# Designing a minibinder against a SnoaL-like domain

The target is a SnoaL-like domain-containing protein from Dikarya.

Target sequence: MPTQEEQQNLAVVTEYFDAYWNKANPEIVDKLCVDDFVINYPMHGPRYGKEAAKEMMRGLKEAFPDISFRVCQHPLIASGPYVVGRWIGGGTHTSVAISDLAVGSLDHANTGKKIYFSEITVFTLRDGKIVDETAEEGTLTALQQLGLVAQPNPGKEIKYLHE

Starting binder: MSKTRAELLAEAAELFEEAVEEFVEFVEEYGFKVMAQLEGRRNASIIVKNPKTNAYFQVFIKVEIEGDELTVKYKPMSDEFLRELREAMAQ

Structure prediction before any mutation:
Amino acid sequence: MPTQEEQQNLAVVTEYFDAYWNKANPEIVDKLCVDDFVINYPMHGPRYGKEAAKEMMRGLKEAFPDISFRVCQHPLIASGPYVVGRWIGGGTHTSVAISDLAVGSLDHANTGKKIYFSEITVFTLRDGKIVDETAEEGTLTALQQLGLVAQPNPGKEIKYLHE
Amino acid sequence: MSKTRAELLAEAAELFEEAVEEFVEFVEEYGFKVMAQLEGRRNASIIVKNPKTNAYFQVFIKVEIEGDELTVKYKPMSDEFLRELREAMAQ
């Protein structure tokens, strides 16, 4: 069973993820993260500090105004200073071109391409604040959906159990 | 007579929304505070706090579909949470 600290860490991550990723409201970083916070998602590369983390989501929302991720499959998992979550979501590219992805770019605005993929994130907390947010994403799935990587079997789709 | 997938998913969504609302109303009636909530489509992570003990608990609410049947699950429901809830209900 989670310790008191672990339960409090679950609450911090729950509030953080709901604001930052579900609602695309990056200002939550000021409340719940340390000054030298690191956010590291493979599609974006690492971002250092609160302002860079907020700018990452602002850029993503500008390209995908409906961007949103939500919890799926099982509860958040806490162990010591760590919290792990499983998420699913995405959005539709209906606005500005994107040059900010570490893994590629969309040269034209409003391509109409949709992304929808799952991911796992490990949060590290210290004294009730998030120090590090590092994820593994369905990056290949997202890149194929964006047309940046070929999909060699176009008749087969990834299916997700439990949303 | 089986339901369509669309009908089953619509019923699951309604059942889920009711389950979350009822759970929140129930715990708040007994003095717990909802500190954070993160919803998926048919599942939610809800963090509640007992102000008297200063303890936090995660309750994960999920609607499971097996064949044509829908079941609401509350997982995990820790022994510590249940004990504190029973104590609050006895006051």
């Amino acid at each position: 069973m989670p310790t008191q600290e672990e339960q409090q860490n679950l609450a911090v991550v729950t509030e953080y993820f709901d604001a930052y990723w579900n609602k695309a409201n990056p200002e939550i970083v000021d409340k719940l993260c340390v000054d030298d916070f690191v956010i590291n998602y493979p599609m974006h590369g690492p971002r250092y500090g609160k302002e860079a983390a907020k700018e990452m989501m602002r850029g993503l929302k500008e390209a995908f105004p409906d961007i949103s991720f939500r919890v799926c499959q099982h509860p958040l998992i806490a162990s010591g200073p760590y919290v792990v979550g499983r998420w699913i979501g995405g959005g539709t590219h209906t606005s500005v071109a994107i040059s900010d992805l570490a893994v590629g770019s969309l040269d034209h605005a409003n391509t109409g391409k949709k992304i929808y993929f799952s991911e796992i994130t490990v949060f590290t907390l210290r004294d009730g604040k998030i120090v590090d947010e590092t994820a593994e994403e369905g990056t290949l799935t997202a890149l194929q959906q964006l047309g940046l990587v070929a999909q060699p079997n176009p008749g087969k789709e990834i299916k997700y159990l439990h949303e | 007579m089986s339901k369509t997938r669309a009908e089953l998913l619509a019923e699951a969504a309604e059942l889920f929304e009711e389950a979350v609302e009822e759970f929140v109303e129930f715990v708040e009636e007994y003095g717990f505070k909802v500190m954070a909530q993160l919803e998926g489509r048919r599942n939610a992570s809800i963090i509640v706090k007992n102000p008297k003990t200063n303890a936090y608990f995660q309750v994960f609410i999920k609607v499971e579909i097996e064949g044509d049947e829908l079941t609401v699950k509350y997982k995990p429901m820790s022994d510590e949470f249940l004990r504190e809830l029973r104590e609050a209900m006895a006051q």

Every structure and binding effect described here is a computed prediction, and none has been measured.

## The binder's sheet and the loop at position 41

Binder Gln58, on the third strand, rests against target Pro75 and hydrogen-bonds to the backbone of target Leu76. Will Q58R let the binder engage the target more strongly?

Result: No, less strongly, the prediction says, so the starting design remains our baseline, the best so far. The mutant cannot be placed reliably on the target. Arginine may be too long to reproduce the glutamine's hydrogen bond.

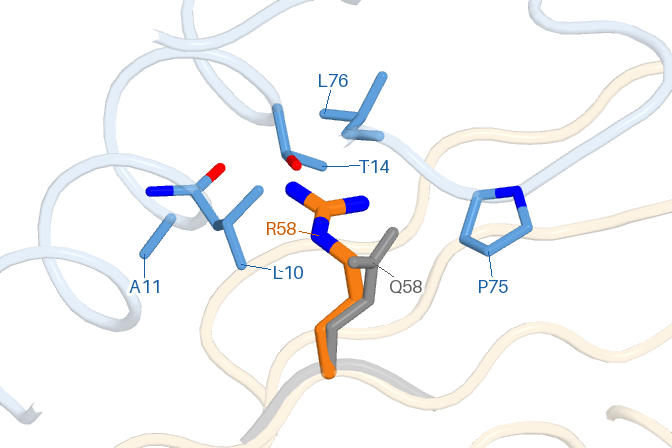
Q58R laid onto the earlier pose, with the old side chain gray, the new one orange, and target residues including Pro75 and Leu76 blue. In every panel, a dashed line is a polar contact in that particular model; the description keeps to bonds found in a majority of the models.

Binder Arg41 sits in a loop, close to the like charge of target Arg70. Is R41K worth making?

Result: Not for binding; no real change is expected, and arginine stays. Lysine touches target Arg70 and forms a salt bridge with target Glu163, but the two positive charges remain neighbors.

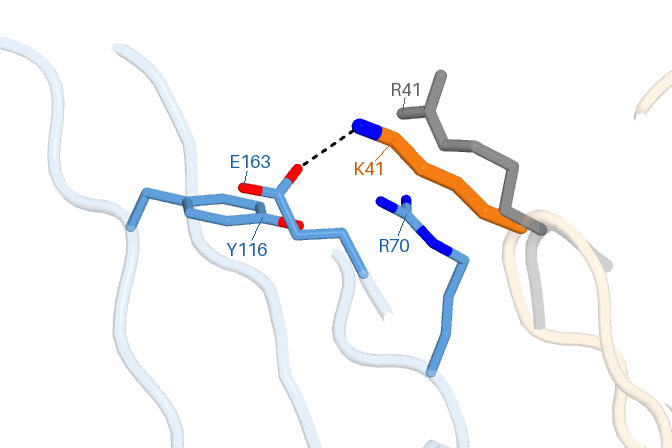
R41K beside target Arg70, Tyr116 and Glu163.

On the first strand, binder Ala36 lies against Thr14 and Glu15 of a target helix. What would you expect from A36E?

Result: Expect weaker binding, likely. No dependable bound arrangement emerges, and the mutation is dropped. A plausible cause is repulsion between the new carboxylate and target Glu15.

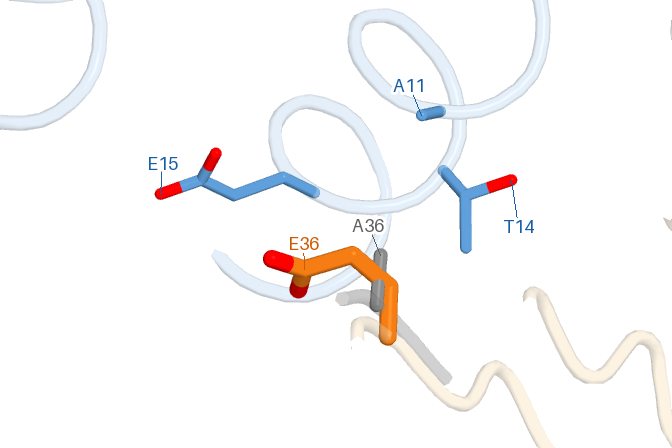
A36E with target Ala11, Thr14 and Glu15.

Further along that strand, binder Leu38 nestles among target Phe17, Asp18, Val71 and Trp87. L38Y: keep or toss?

Result: Toss; predicted binding worsens. The mutant's position on the target is uncertain, but this largely hydrophobic patch may lack room for a tyrosine ring and its hydroxyl.

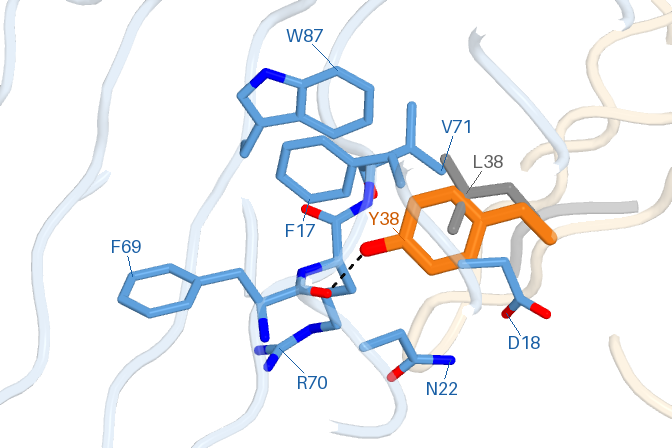
L38Y among target residues including Phe17, Asp18, Val71 and Trp87.

## Along the target helix and around target Pro75

Binder Ala55, on the third strand, only grazes target Gln4 and Gln7. Will A55G make the binder hold on more strongly?

Result: No, about as strongly in the prediction, so alanine stays. Glycine still brushes target Gln4, and the lost methyl group apparently contributes little.

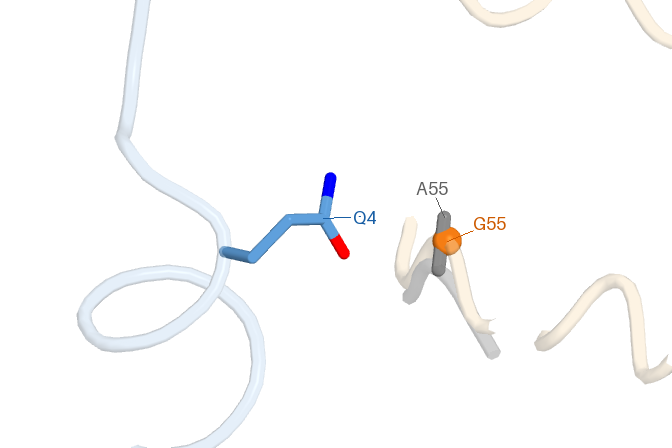
A55G next to target Gln4.

Binder Pro76, in a loop, leans on target Pro75. Is P76E worth a try?

Result: Probably, yes. A gain in binding is predicted, and this mutant becomes the baseline. Glutamate keeps the contact with target Pro75. Elsewhere, the backbone hydrogen bond of binder Tyr56 moves from target Gln7 to Gln4, while binder Gln58 gains one to target Gln7 and loses its contact with target Pro75. Replacing a rigid proline may let the third strand settle differently against the helix.

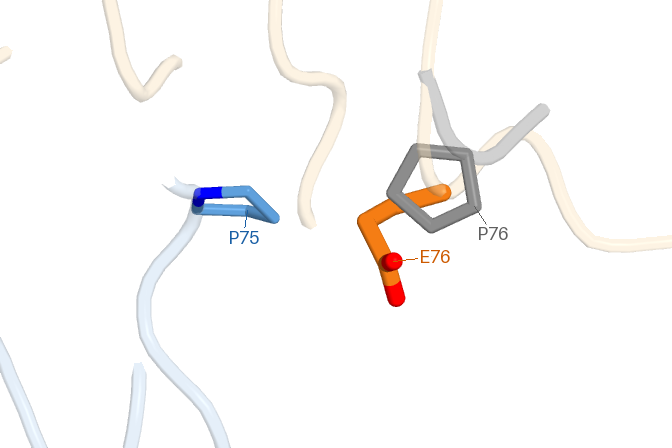
P76E next to target Pro75.

Binder Ala36 touches target Thr14 and Glu15, while binder Phe57 skims target Gln4 and Gln7. What would you expect from A36H and F57Y together?

Result: Expect stronger binding, probably. Both mutations join the baseline. Binder His36 reaches target Ala11 as well as Thr14 and Glu15, and binder Tyr57 remains peripheral. Histidine may cover more helix without glutamate's negative charge, though we cannot credit either mutation alone.

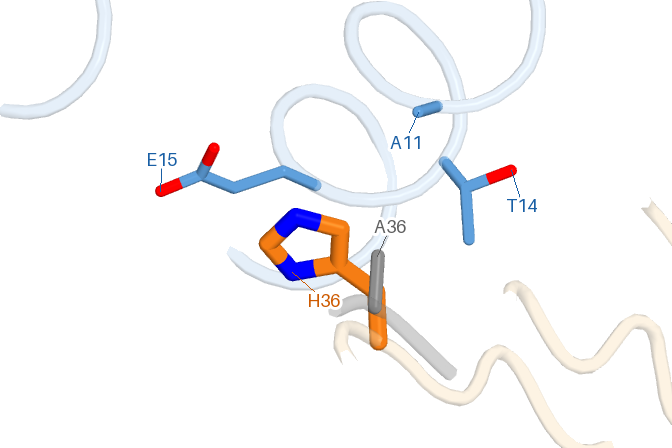
A36H with target Ala11, Thr14 and Glu15.

Binder Tyr56 spreads across target Gln7, Gln8 and Ala11, with its backbone bonded to target Gln4. Do we keep or toss Y56N?

Result: Toss; computed binding worsens. Asparagine still meets target Gln7 and Ala11 and hydrogen-bonds to target Gln8, but binder Gln58 loses its backbone bond to target Gln7. A small polar group seems a poor substitute for the ring's broad surface.

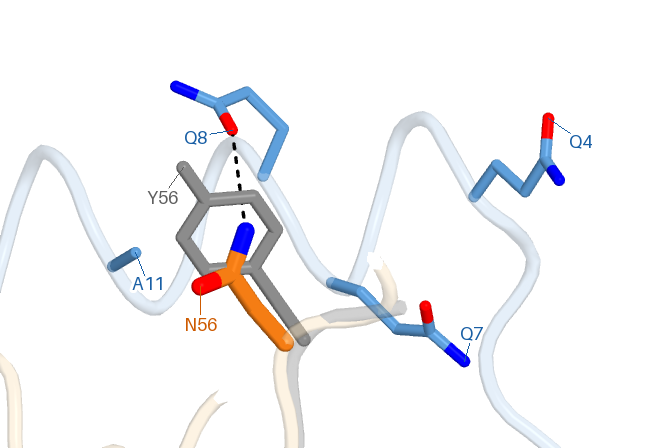
Y56N facing target Gln4, Gln7, Gln8 and Ala11.

Next door, binder Ala55 now has only a glancing contact with target Gln4. Will A55L let the binder engage more strongly?

Result: No, less strongly, as modelled, and alanine is retained. Leucine makes fuller contact with target Gln4, so the contacts do not explain the loss. Since glycine is tolerated, bulk may be the difficulty.

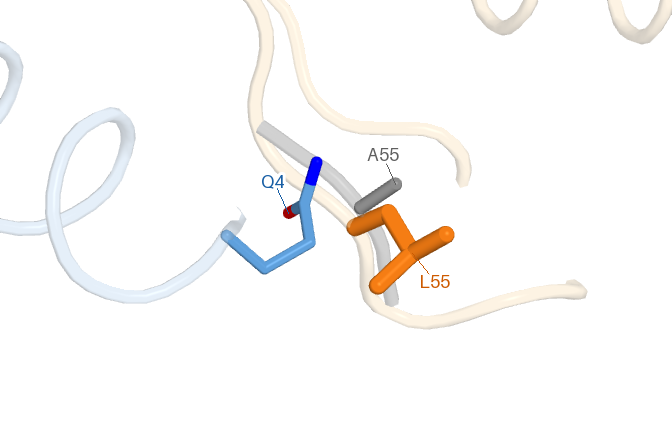
A55L next to target Gln4.

## The binder's first helix and the face of its sheet

Binder Arg5, in the first helix, makes no lasting contact with the target. Is R5S worth it?

Result: Not for binding; no change is expected, and the baseline stands. Serine makes no lasting contact either, which probably explains the indifference. Binder Arg41 comes against target Arg70, without evident benefit.

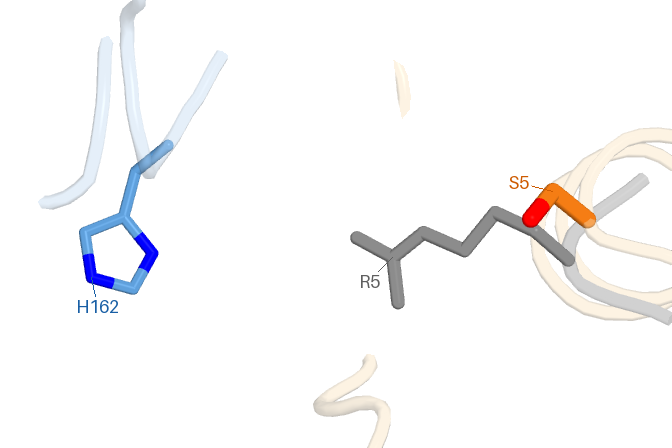
R5S shown with target His162.

Binder Leu38 occupies the patch of target Phe17, Asp18, Val71 and Trp87, and binder Lys62, on the third strand, hydrogen-bonds to the backbone of target Gln73. What would you expect from L38G with K62E?

Result: Expect much weaker binding, likely. No trustworthy complex is predicted, and the pair is discarded. Glycine removes a hydrophobic side chain, and glutamate cannot donate a hydrogen bond as lysine does. Either or both could be responsible.

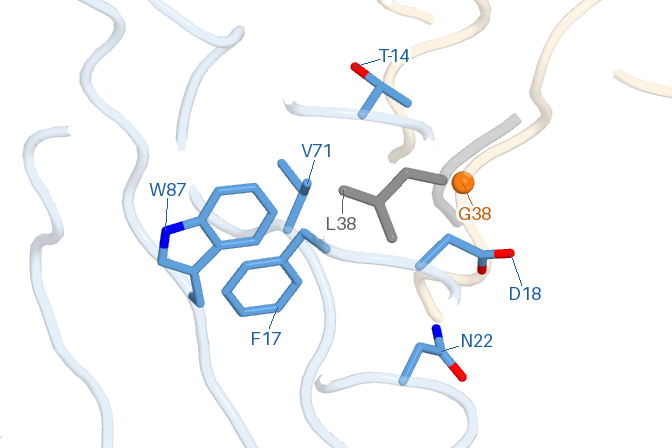
L38G among target residues including Phe17, Val71 and Trp87.

Binder Glu39, on the first strand, lies just within reach of target Asn22, Arg70 and Val71. E39R: keep or toss?

Result: Keep; predicted binding improves, giving us a new baseline. Arginine touches the same residues just as lightly. Binder Arg41 now rests against target Arg70, while binder His36 loses contact with target Thr14. These shifts offer no clear explanation for the gain.

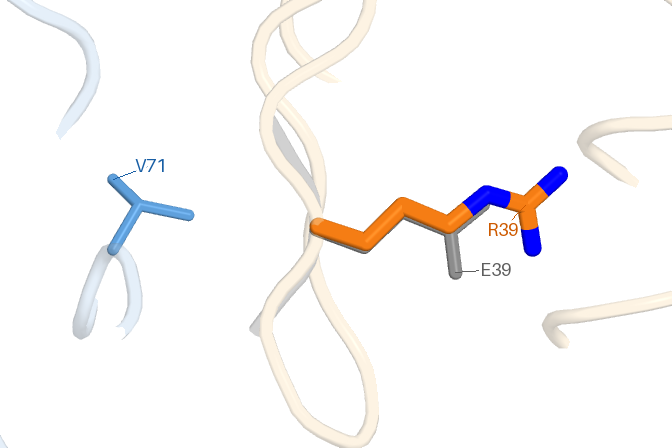
E39R near target Val71.

## The second strand and its surroundings

Binder Gln37, on the first strand, brushes target Thr14 and Asp18. Binder Ser45, on the second, lightly touches target Thr14, Val71 and Leu76. Will Q37G with S45E let the binder engage more strongly?

Result: No, far less strongly by prediction, so neither is kept. Binder Glu45 hydrogen-bonds to target Thr14 and to the backbone of target Leu76, and lies against that leucine. Binder Leu38 and Glu80 gain contacts too, but binder His36 loses target Ala11 and binder Phe60 loses target Val71. Burying a charge may cost more than the new bonds repay, or glycine may loosen the strand.

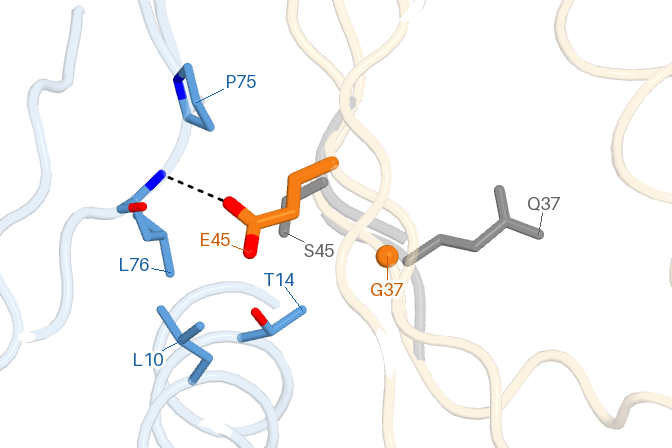
S45E and Q37G with target Leu10, Thr14, Pro75 and Leu76.

Binder Asn43, on the second strand, skirts target Val71, Cys72, Gln73 and Glu163, and binder Glu80, in the second helix, grazes target Met1. Are N43V and E80Y worth making together?

Result: Probably not; binding is predicted to fall, and the baseline holds. Valine settles against target Val71 and tyrosine against target Met1. Among other shifts, however, hydrogen bonds vanish between binder His36 and target Glu15, and between binder Gln58 and target Gln7. The added packing may come at the expense of the fit along the helix.

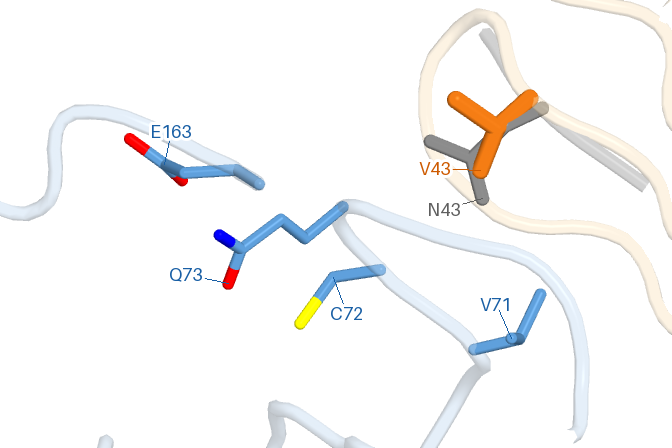
N43V with target Val71, Cys72, Gln73 and Glu163.

Binder Arg41 now lies against the like-charged target Arg70 and forms a salt bridge with target Glu163. What would you expect from R41N?

Result: Expect roughly unchanged binding; arginine stays. Asparagine touches target Glu163, giving up both the salt bridge and the repulsion, which perhaps cancel.

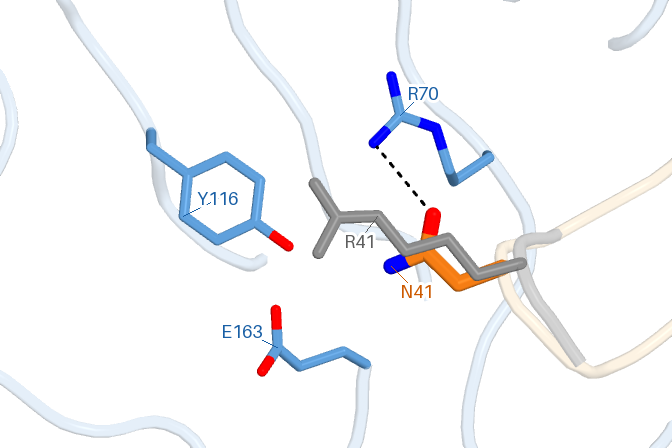
R41N beside target Arg70, Tyr116 and Glu163.

Binder Leu38 still contacts target Phe17, Asp18, Val71 and Trp87, while binder Tyr57 only skims target Gln4 and Gln7. L38V with Y57L: keep or toss?

Result: Toss; predicted binding worsens greatly. Valine retains target Asp18 and Val71 but misses both aromatic rings, and binder Leu57 has no persistent contact. Hydrogen bonds from binder His36 to target Glu15 and from binder Gln58 to target Gln7 also go. Valine's shorter reach is a likely cause, although this pair does not isolate it.

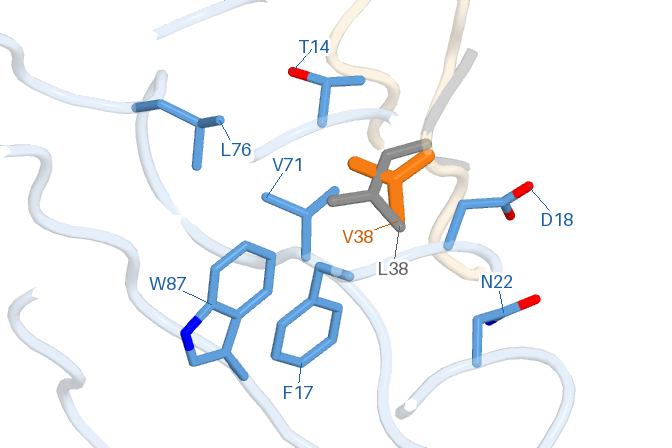
L38V among target residues including Phe17, Asp18, Val71 and Trp87.

## The interface as a whole

The best design carries A36H, E39R, F57Y and P76E. It is predicted to bind far better than the start, and its interface is modelled with confidence.

Final binder: MSKTRAELLAEAAELFEEAVEEFVEFVEEYGFKVMHQLRGRRNASIIVKNPKTNAYYQVFIKVEIEGDELTVKYKEMSDEFLRELREAMAQ

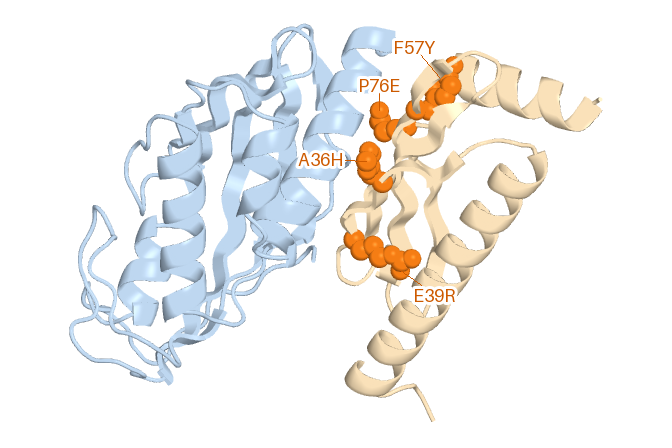
The final complex, with the target pale blue, the binder pale orange, and side chains that differ from the start as orange spheres.

So what does this target want from a binder? The predictions favor leucine at binder position 38, reaching target Phe17, Val71 and Trp87. Along the target helix, they favor a broad ring at binder position 56 and a small residue at 55, with binder Ile47 supplying hydrophobic contact. Binder His36, favored together with Tyr57, hydrogen-bonds to target Glu15.

Around target residues 71 to 76, binder Gln58 and Lys62 offer hydrogen bonds to the backbone, and binder Phe60 provides an aromatic surface. Binder Glu76 and Arg39 are also favored, perhaps for indirect effects, while binder positions 5 and 41 tolerate the replacements tried.

The predictions argue against glutamate at binder position 36, tyrosine at 38, leucine at 55, asparagine at 56 and arginine at 58. They also disfavor N43V with E80Y and, most sharply, the pairs that shrink binder Leu38 or combine Q37G with S45E. Several of these mutants add contacts and still lose predicted binding, so judge each new contact by what happens to the rest of the interface.